The binder in this story covers a patch of RsfS, a ribosomal silencing factor from a Bacillota bacterium, where the face of a β-sheet meets short helices. Aromatic and aliphatic side chains fill the middle of the patch, and charged ones line its edges.

The target sequence is: MENSAQRGAKVAARAADWRKAEDVLILKMPEIMADTEYFVICSAPTDVQVRAIVNSITGAMADEGFEILRHEGRGTTNWVLLDYGNVVVHVFLEEDRRYYDLERLWADAERIAWA

The starting binder is an antibody Fv: VH: QVQLQQSGPGLVKPSGTLSLTCAVSGASVTDAAVWSWVRQSPGRGLEWIGGILLGEYALYSPSLKSRVTMSVDQPKNQFSLHLTSVTAADTAVYYCARGTPSSAYWGQGTLVTVSS VL: DIQLTQSPSSLSVSVGDRVTITCRASQAIDDFLAWYQQKPGKAPKLLLYAASNLASGVPSRFSGSGSGTDFTLTISSLQPEDFATYYCQHRKGLSFFGGGTKVEIK

Predicted starting complex, target first:
Amino acid sequence: MENSAQRGAKVAARAADWRKAEDVLILKMPEIMADTEYFVICSAPTDVQVRAIVNSITGAMADEGFEILRHEGRGTTNWVLLDYGNVVVHVFLEEDRRYYDLERLWADAERIAWA
Amino acid sequence: QVQLQQSGPGLVKPSGTLSLTCAVSGASVTDAAVWSWVRQSPGRGLEWIGGILLGEYALYSPSLKSRVTMSVDQPKNQFSLHLTSVTAADTAVYYCARGTPSSAYWGQGTLVTVSS
Amino acid sequence: DIQLTQSPSSLSVSVGDRVTITCRASQAIDDFLAWYQQKPGKAPKLLLYAASNLASGVPSRFSGSGSGTDFTLTISSLQPEDFATYYCQHRKGLSFFGGGTKVEIK
């Protein structure tokens, strides 16, 4: 049974994909991350595309009733963090994603299908 | 201009804890960067100790992982290093650093001596 | 763990010489390699990132090449201010440094 957090992660992933985000991932976080159940990670090659993806995600999440708690990197395109509590979305410029390698920290985490 | 200013004691007793703080100006510790600690000694050269990725996630050198913790103090715009159970082998110049794909900014360095 | 082996460990050279320093990684690291210059008593200074891109403010006499496991830093015509120690660094999440290459006046 899909819970609210998983539904929110899929809303974000589909919104990112609609705007042609690259390598869209949903990771199920371990229980020790008690407040956060899912990460959504994606990237784009240009500033314009990153902004478009962020706008698509924030719009789609708001339409589905998910309240944003924290928005880091507002006005930047290197790395944008959208914190919805139980779902955290990371949108990167492609070069920055490769450099920071955030997903390596949870390489063993379950990847959730979203299409 | 991003500047990193280090503080902390330069003398630590064996088996004690080394504690250093890096104050950041001209940028926020919540900016996308790796906020790192690096040390340098004659016998080991430059050694990356660890970093706080994106201001959020700590990542430590595998060789030091069991003895190191790092933290961010967002209100003070600072990040800190704690290294426990120190020995003479931990005597080094310690640097804090901010890394992005195309840049690196370094603190001034702090010599920490482990001596009884 | 990734080990970076720099060679040579030291060079004795003259102003105007072409200097070549190598860095070899124990496994493929794509282009996630940086080069630093360090003078006595100072923090390291970034010269090159992503193997071959000059950092801001770095003179064009510095260049880098390589990908995978074998990387090279070149100084085309050594200047008096270039006598220093040079380090390679792999940085992609985790970070590892080479042992350094000291460039000294002959």
């Amino acid at each position: 049974m899909e819970n609210s957090a998983q539904r929110g992660a899929k809303v974000a992933a589909r919104a990112a994909d609609w705007r042609k985000a690259e390598d869209v991932l949903i990771l199920k976080m371990p229980e020790i991350m008690a407040d956060t159940e899912y990460f959504v990670i994606c990237s784009a090659p240009t500033d314009v595309q990153v902004r478009a993806i962020v706008n698509s995600i924030t719009g789609a999440m708001a339409d589905e009733g998910f309240e944003i708690l924290r928005h880091e990197g507002r006005g930047t395109t290197n790395w944008v963090l959208l914190d919805y509590g139980n779902v955290v979305v990371h949108v990167f410029l492609e070069e920055d994603r490769r450099y920071y390698d955030l997903e390596r920290l949870w390489a063993d985490a379950e990847r959730i299908a979203w299409a | 201009q991003v500047q990193l200013q280090q503080s902390g004691p330069g003398l630590v007793k064996p088996s004690g804890t080394l504690s250093l703080t890096c104050a950041v100006s001209g940028a926020s510790v919540t900016d996308a960067a790796v906020w790192s600690w690096v040390r340098q000694s004659p016998g080991r050269g430059l050694e990356w100790i660890g970093g706080i990725l994106l201001g959020e996630y700590a990542l430590y050198s595998p060789s030091l992982k069991s003895r190191v913790t790092m933290s961010v103090d967002q209100p003070k715009n600072q990040f800190s290093l704690h290294l426990t159970s120190v020995t003479a082998a931990d005597t080094a110049v310690y640097y804090c650093a901010r890394g992005t794909p195309s840049s690196a900014y370094w603190g001034q360095g702090t010599l920490v001596t482990v001596s009884s | 763990d990734i080990q970076l082996t720099q060679s040579p460990s030291s060079l004795s050279v003259s102003v105007g010489d072409r200097v070549t320093i190598t860095c070899r990684a124990s496994q493929a690291i794509d282009d996630f390699l940086a080069w630093y210059q360090q003078k006595p008593g100072k923090a390291p200074k970034l010269l090159l990132y992503a193997a071959s891109n000059l950092a801001s403010g770095v003179p064009s006499r510095f260049s880098g090449s390589g990908s995978g496991t074998d990387f090279t830093l070149t100084i085309s015509s050594l200047q008096p201010e270039d006598f220093a120690t040079y380090y390679c660094q792999h940085r992609k999440g985790l970070s590892f440094f080479g042992g350094g290459t000291k460039v000294e006046i002959k």

Binder residues are marked heavy or light and numbered sequentially along each chain, while unmarked residues belong to the target. All structures and binding effects here are computed, not measured. Each candidate is built on and compared with the reference, meaning the best design so far.

At the start, heavy CDR2 lies against W79, L102 and their neighbors, heavy CDR1 meets Y100, and heavy CDR3 and the light chain gather around Y99.

## Heavy 54 and 57

What does heavy L54M/Y57I do to the strength of the complex? It weakens it greatly, the prediction says.

Heavy Y57 nestles against F39, H90, L102, L105 and W106 and hydrogen-bonds to H90. Isoleucine, shorter and without a hydroxyl, keeps only F39 and L102. Heavy M54 holds on to W79 but trades F92, Y100 and L102 for E72 and L81. Losing the tyrosine is a plausible cause, though the pair cannot prove it.

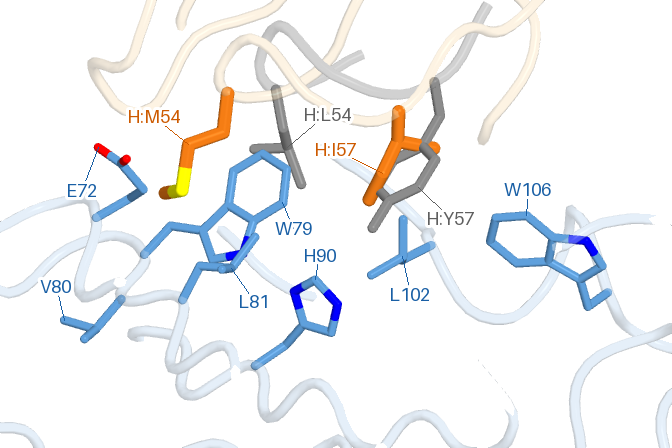
Heavy L54M/Y57I near W79, H90 and L102, with old side chains in gray, new ones in orange and target residues in blue. These views use one predicted model apiece and draw its polar contacts as dashes; the text follows the consensus of the predictions, so the two can differ.

## Heavy 54 alone

Does heavy L54M by itself hurt binding? No, it is predicted to help, and it joins the reference.

The methionine touches only W79, less than the leucine did, but heavy L53 and heavy Y57 now reach that ring too. Light F32 gains E95, while light K92 loses its salt bridge to D101. A flexible, unbranched side chain may let the loop settle around W79. This also points to heavy Y57I as the source of the previous loss.

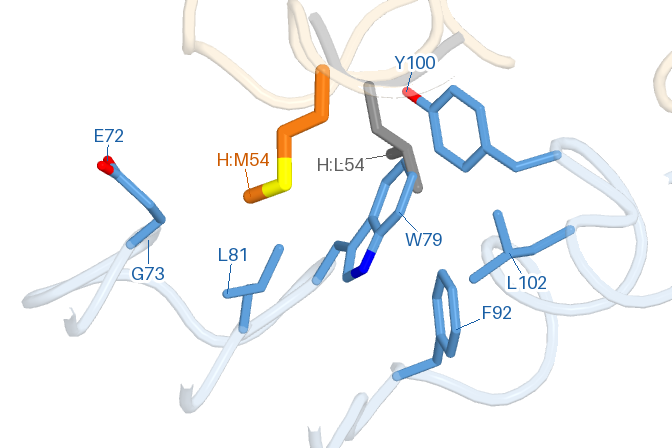
Heavy L54M with W79, F92, Y100 and L102.

## Heavy 56 and 101

Where does heavy E56R/P101R stand against the reference? About level in predicted binding, so neither mutation is kept.

Heavy R101 preserves the proline's contact with Y99 and adds a salt bridge to E95. Heavy R56 finds D83 and L81, but replaces a salt bridge to R70 with two positive charges close together. A gain and a loss may be cancelling.

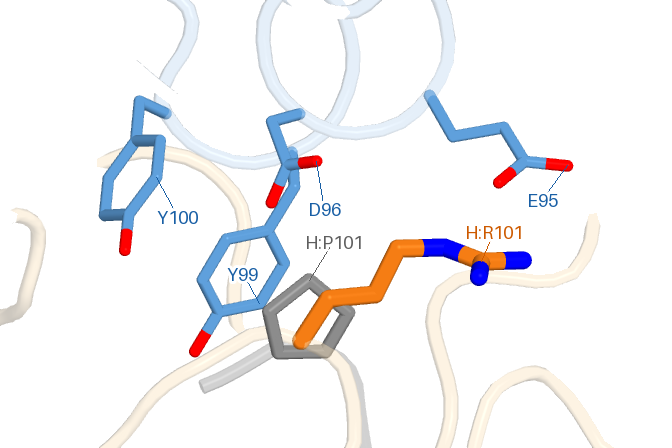
Heavy P101R beside E95, D96 and Y99.

## Heavy 53 and 57

Gain, loss or no change from heavy L53W/Y57W? A predicted loss.

Heavy W53 gives up L102, reaches Y100 and L105, and hydrogen-bonds to the Y100 backbone. Heavy W57 spreads toward M33 and L81 but loses L102, L105 and the hydrogen bond to H90. The larger rings seem to fit less well, though either could be responsible.

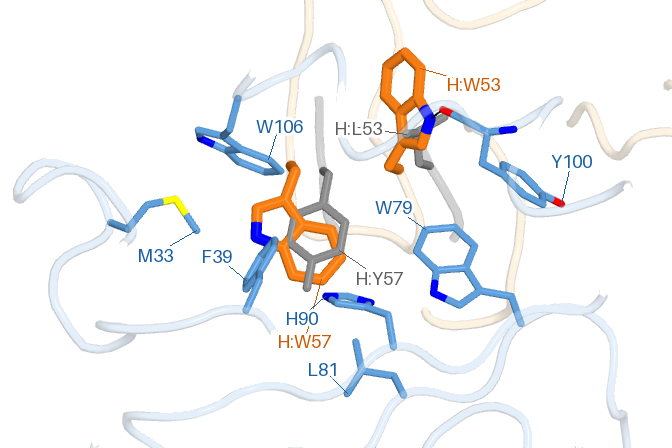
Heavy L53W/Y57W among F39, W79, H90 and Y100.

## Heavy 34 and light 91

Would skipping heavy V34P with light R91L mean missing a better binder? No, predicted binding falls sharply.

The new residues still touch Y100 and Y99, respectively. Nearby, however, heavy A32 loses its backbone hydrogen bond to Y100. Proline restricts the backbone and may distort heavy CDR1, but the light mutation could contribute too.

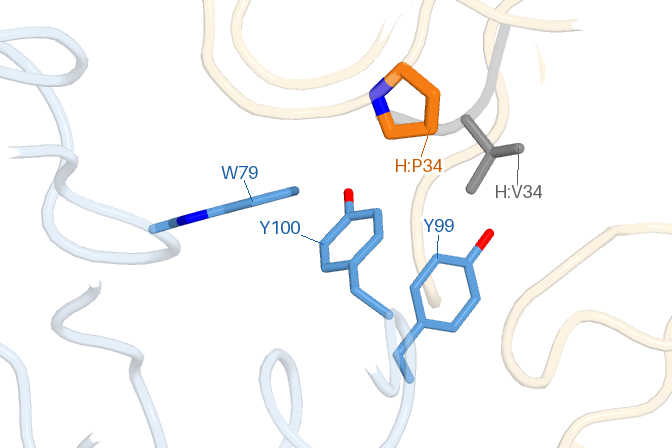
Heavy V34P near W79, Y99 and Y100.

## Heavy 59 and light 93

What does heavy L59E with light G93Y do to the complex? It weakens it in the model.

Heavy L59 rests on L105, a natural pairing of leucines, whereas glutamate hardly reaches it. Light Y93 does contact L105, but the glycine's backbone hydrogen bond to Y99 is gone, as is one from heavy T100. Nonpolar contact may be a poor substitute for those bonds.

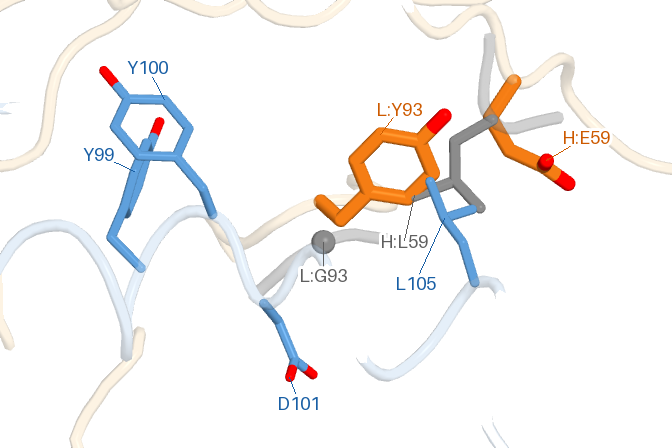
Heavy L59E and light G93Y with Y99, D101 and L105.

## Another pair at heavy 59 and light 93

Does heavy L59F with light G93Q hurt binding? No, computed binding is essentially unchanged, and the reference stays.

Phenylalanine keeps a nonpolar surface against L105. Light Q93 gives up the bond to Y99 but hydrogen-bonds to the backbone of Y100 and D101, which may compensate.

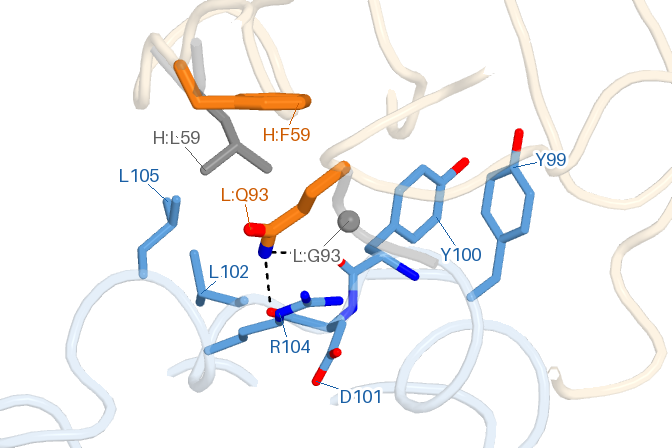
Heavy L59F and light G93Q with Y100, D101 and L105.

## Heavy 56 and 100

Where does heavy E56Y/T100S land relative to the reference? Far behind, by prediction.

Heavy Y56 lies against R70 and L81, with a hydrogen bond to R70 in place of the salt bridge. Heavy S100 only grazes Y99 and Y100, losing the threonine's backbone bond to Y99. An earlier candidate gave up the R70 salt bridge without a net cost, so the serine is also a suspect.

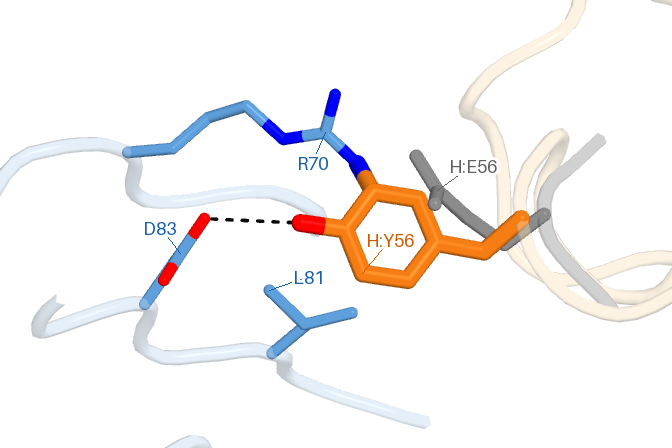
Heavy E56Y beside R70, L81 and D83.

## Heavy 101 alone

Gain, loss or no change from heavy P101S? A large computed loss.

Serine still touches Y99, so the local contact explains little. Farther away, heavy L53 loses L102, heavy Y57 loses L105 and light F32 loses E95. Perhaps a small polar residue offers neither proline's rigidity nor arginine's reach.

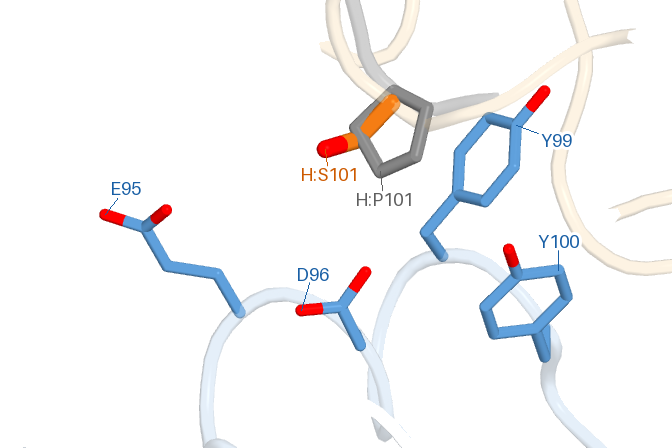
Heavy P101S near E95, Y99 and Y100.

## Heavy 59 and light 91

Would passing over heavy L59W with light R91S cost us a better binder? No, it is expected to bind much less well.

Tryptophan maintains contact with L105, but heavy Y57 loses its own, possibly through crowding. Serine scarcely reaches Y99, which the long arginine lay against. Either change could matter.

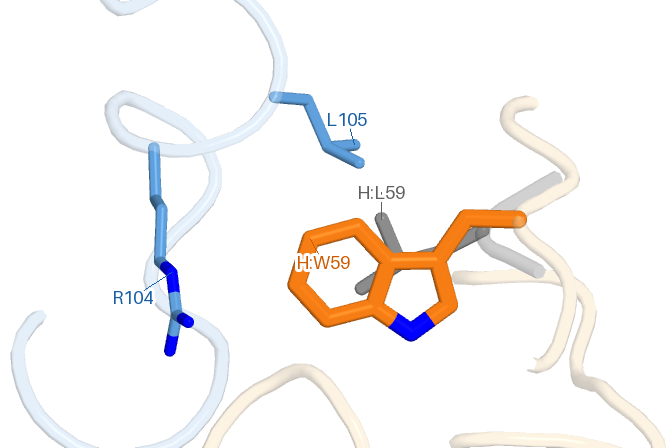
Heavy L59W beside R104 and L105.

## Heavy 58

What does heavy A58V do to the strength of the complex? Nothing notable in the prediction, and it is not kept.

Alanine and valine both just brush L105, so the added bulk has little to engage. Heavy L53 loses L102 at no evident cost.

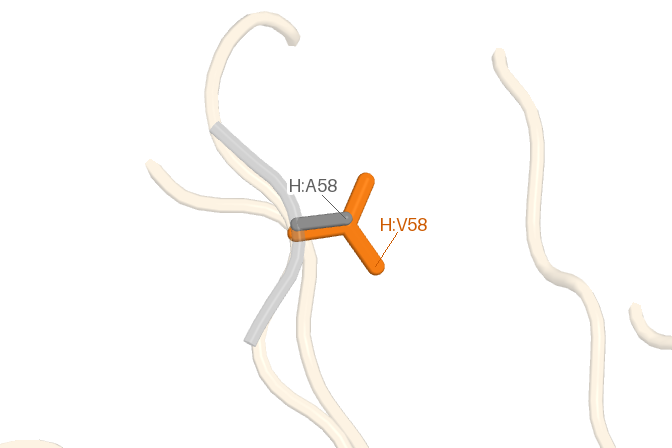
Heavy A58V, with no target residue close enough to be drawn.

## Heavy 101 and light 91

Does heavy P101R with light R91Q hurt binding? No, modelled binding improves, and both mutations enter the reference.

Heavy R101 lies along E95 and Y99 and forms a salt bridge with D96, a good match for this acidic helix. Light Q91 keeps the contact with Y99 while shedding a positive charge, which may make the new arginine easier to accommodate. Heavy T30 also gains a hydrogen bond to E72. Neither mutation is tested alone, so the credit goes to the pair.

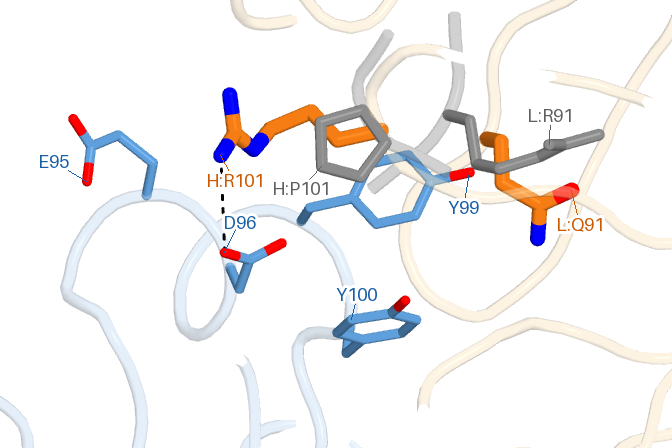
Heavy P101R and light R91Q with E95, D96 and Y99.

## Light 93 alone

Where does light G93R stand against this reference? Behind it in predicted binding.

In the current reference, the glycine only skims Y99, Y100 and D101. Arginine hydrogen-bonds to the D101 backbone and reaches L105, but brings its charge close to R104. Repulsion, and perhaps bulk, may outweigh the new contacts.

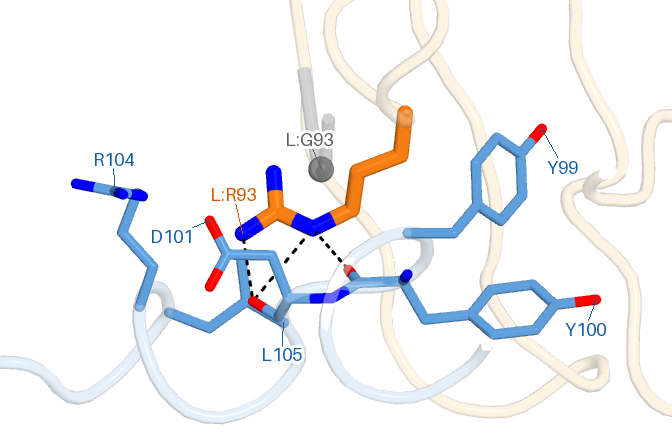
Light G93R near D101, R104 and L105.

## Heavy 32 and light 32

Gain, loss or no change from heavy A32D with light F32W? A large predicted loss.

The model cannot place this binder reliably, so its new contacts are unknown. In the reference, heavy A32 sits against W79 and bonds to Y100 through its backbone, while light F32 leans on R98 and Y99. A charge beside W79 or a larger ring beside the helix could each be disruptive.

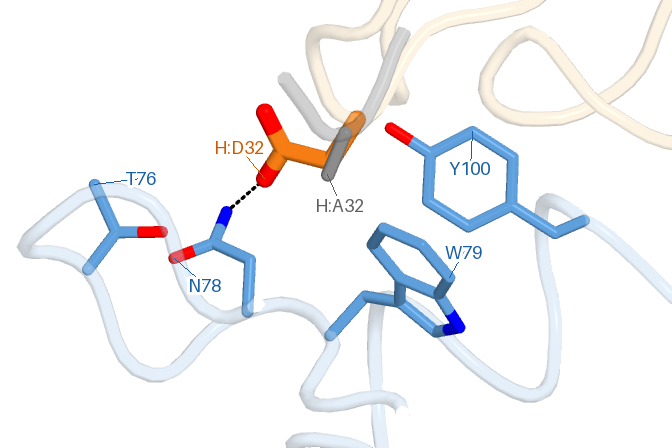
Heavy A32D with N78, W79 and Y100.

## Another residue at light 93

Would leaving out light G93L mean missing a better binder? No, computed binding drops steeply.

Leucine gains Y100 and L105, but heavy Y57 loses W79, H90 and L102. Filling the space beside the glycine appears to disturb a more valuable fit nearby. Glutamine, tolerated earlier in a pair, could hydrogen-bond to the target backbone, which a leucine side chain cannot.

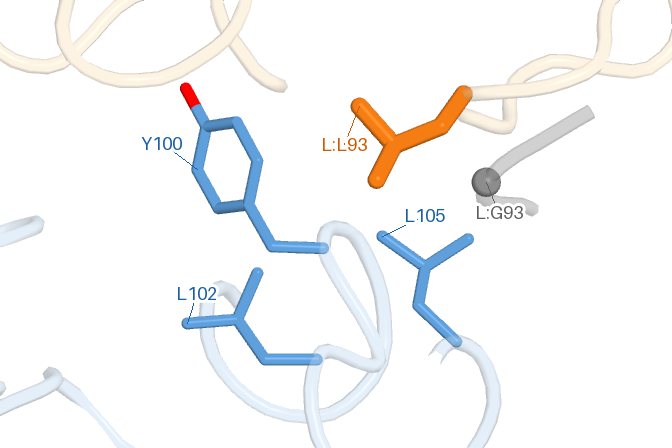
Light G93L beside Y100, L102 and L105.

## Heavy 30 and light 31

What does heavy T30Y with light D31N do to the complex? It strengthens it, by prediction, and both mutations are kept.

Heavy Y30 rests against E72, replacing the threonine's hydrogen bond with a broader surface. Light 31 has no lasting target contact before or after, though it loses a negative charge. Elsewhere, heavy E56 gains L81 and heavy R101 adds a salt bridge to E95. The contacts do not settle which mutation matters more.

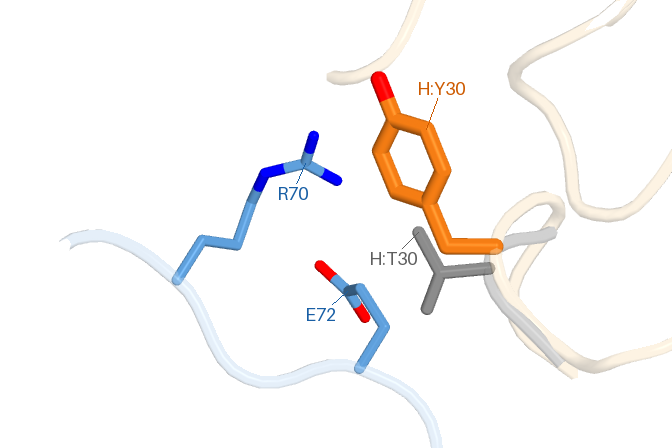
Heavy T30Y beside R70 and E72.

## What this target wants

The best design carries heavy T30Y/L54M/P101R and light D31N/R91Q. It is predicted to bind far better than the start, and its interface is modelled with confidence.

Its sequence is: VH: QVQLQQSGPGLVKPSGTLSLTCAVSGASVYDAAVWSWVRQSPGRGLEWIGGILMGEYALYSPSLKSRVTMSVDQPKNQFSLHLTSVTAADTAVYYCARGTRSSAYWGQGTLVTVSS VL: DIQLTQSPSSLSVSVGDRVTITCRASQAIDNFLAWYQQKPGKAPKLLLYAASNLASGVPSRFSGSGSGTDFTLTISSLQPEDFATYYCQHQKGLSFFGGGTKVEIK

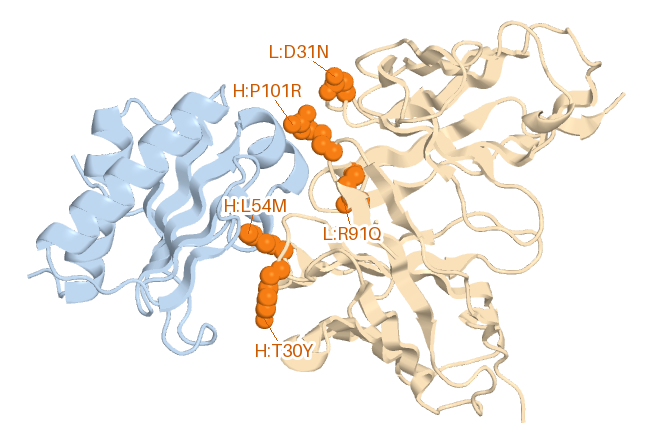
The final complex, with the target in pale blue, the binder in pale orange and the mutated side chains as orange spheres.

On the sheet side, the predictions favor tyrosine at heavy 57, filling the hydrophobic patch and bonding to H90, with flexible methionine at heavy 54 against W79. The favored design also keeps leucines at heavy 53 and 59 and a small alanine at heavy 32.

Around Y99 and Y100, it preserves backbone hydrogen bonds from heavy A32, heavy A33, heavy T100 and light G93, with heavy V34, light F32 and light Q91 against the rings. At the edges, charges are complementary: heavy E56 meets R70, and heavy R101, favored together with light Q91, meets E95 and D96. Heavy Y30, favored together with light N31, covers E72.

The predictions argue against isoleucine at heavy 57, serine at heavy 101, and leucine or arginine at light 93. Tryptophan substitutions, proline at heavy 34 and acidic residues at heavy 32 or 59 also look unpromising, though each appears only in a pair. Above all, the modelled interface rewards additions that leave the fit of heavy Y57 and the backbone bonds intact.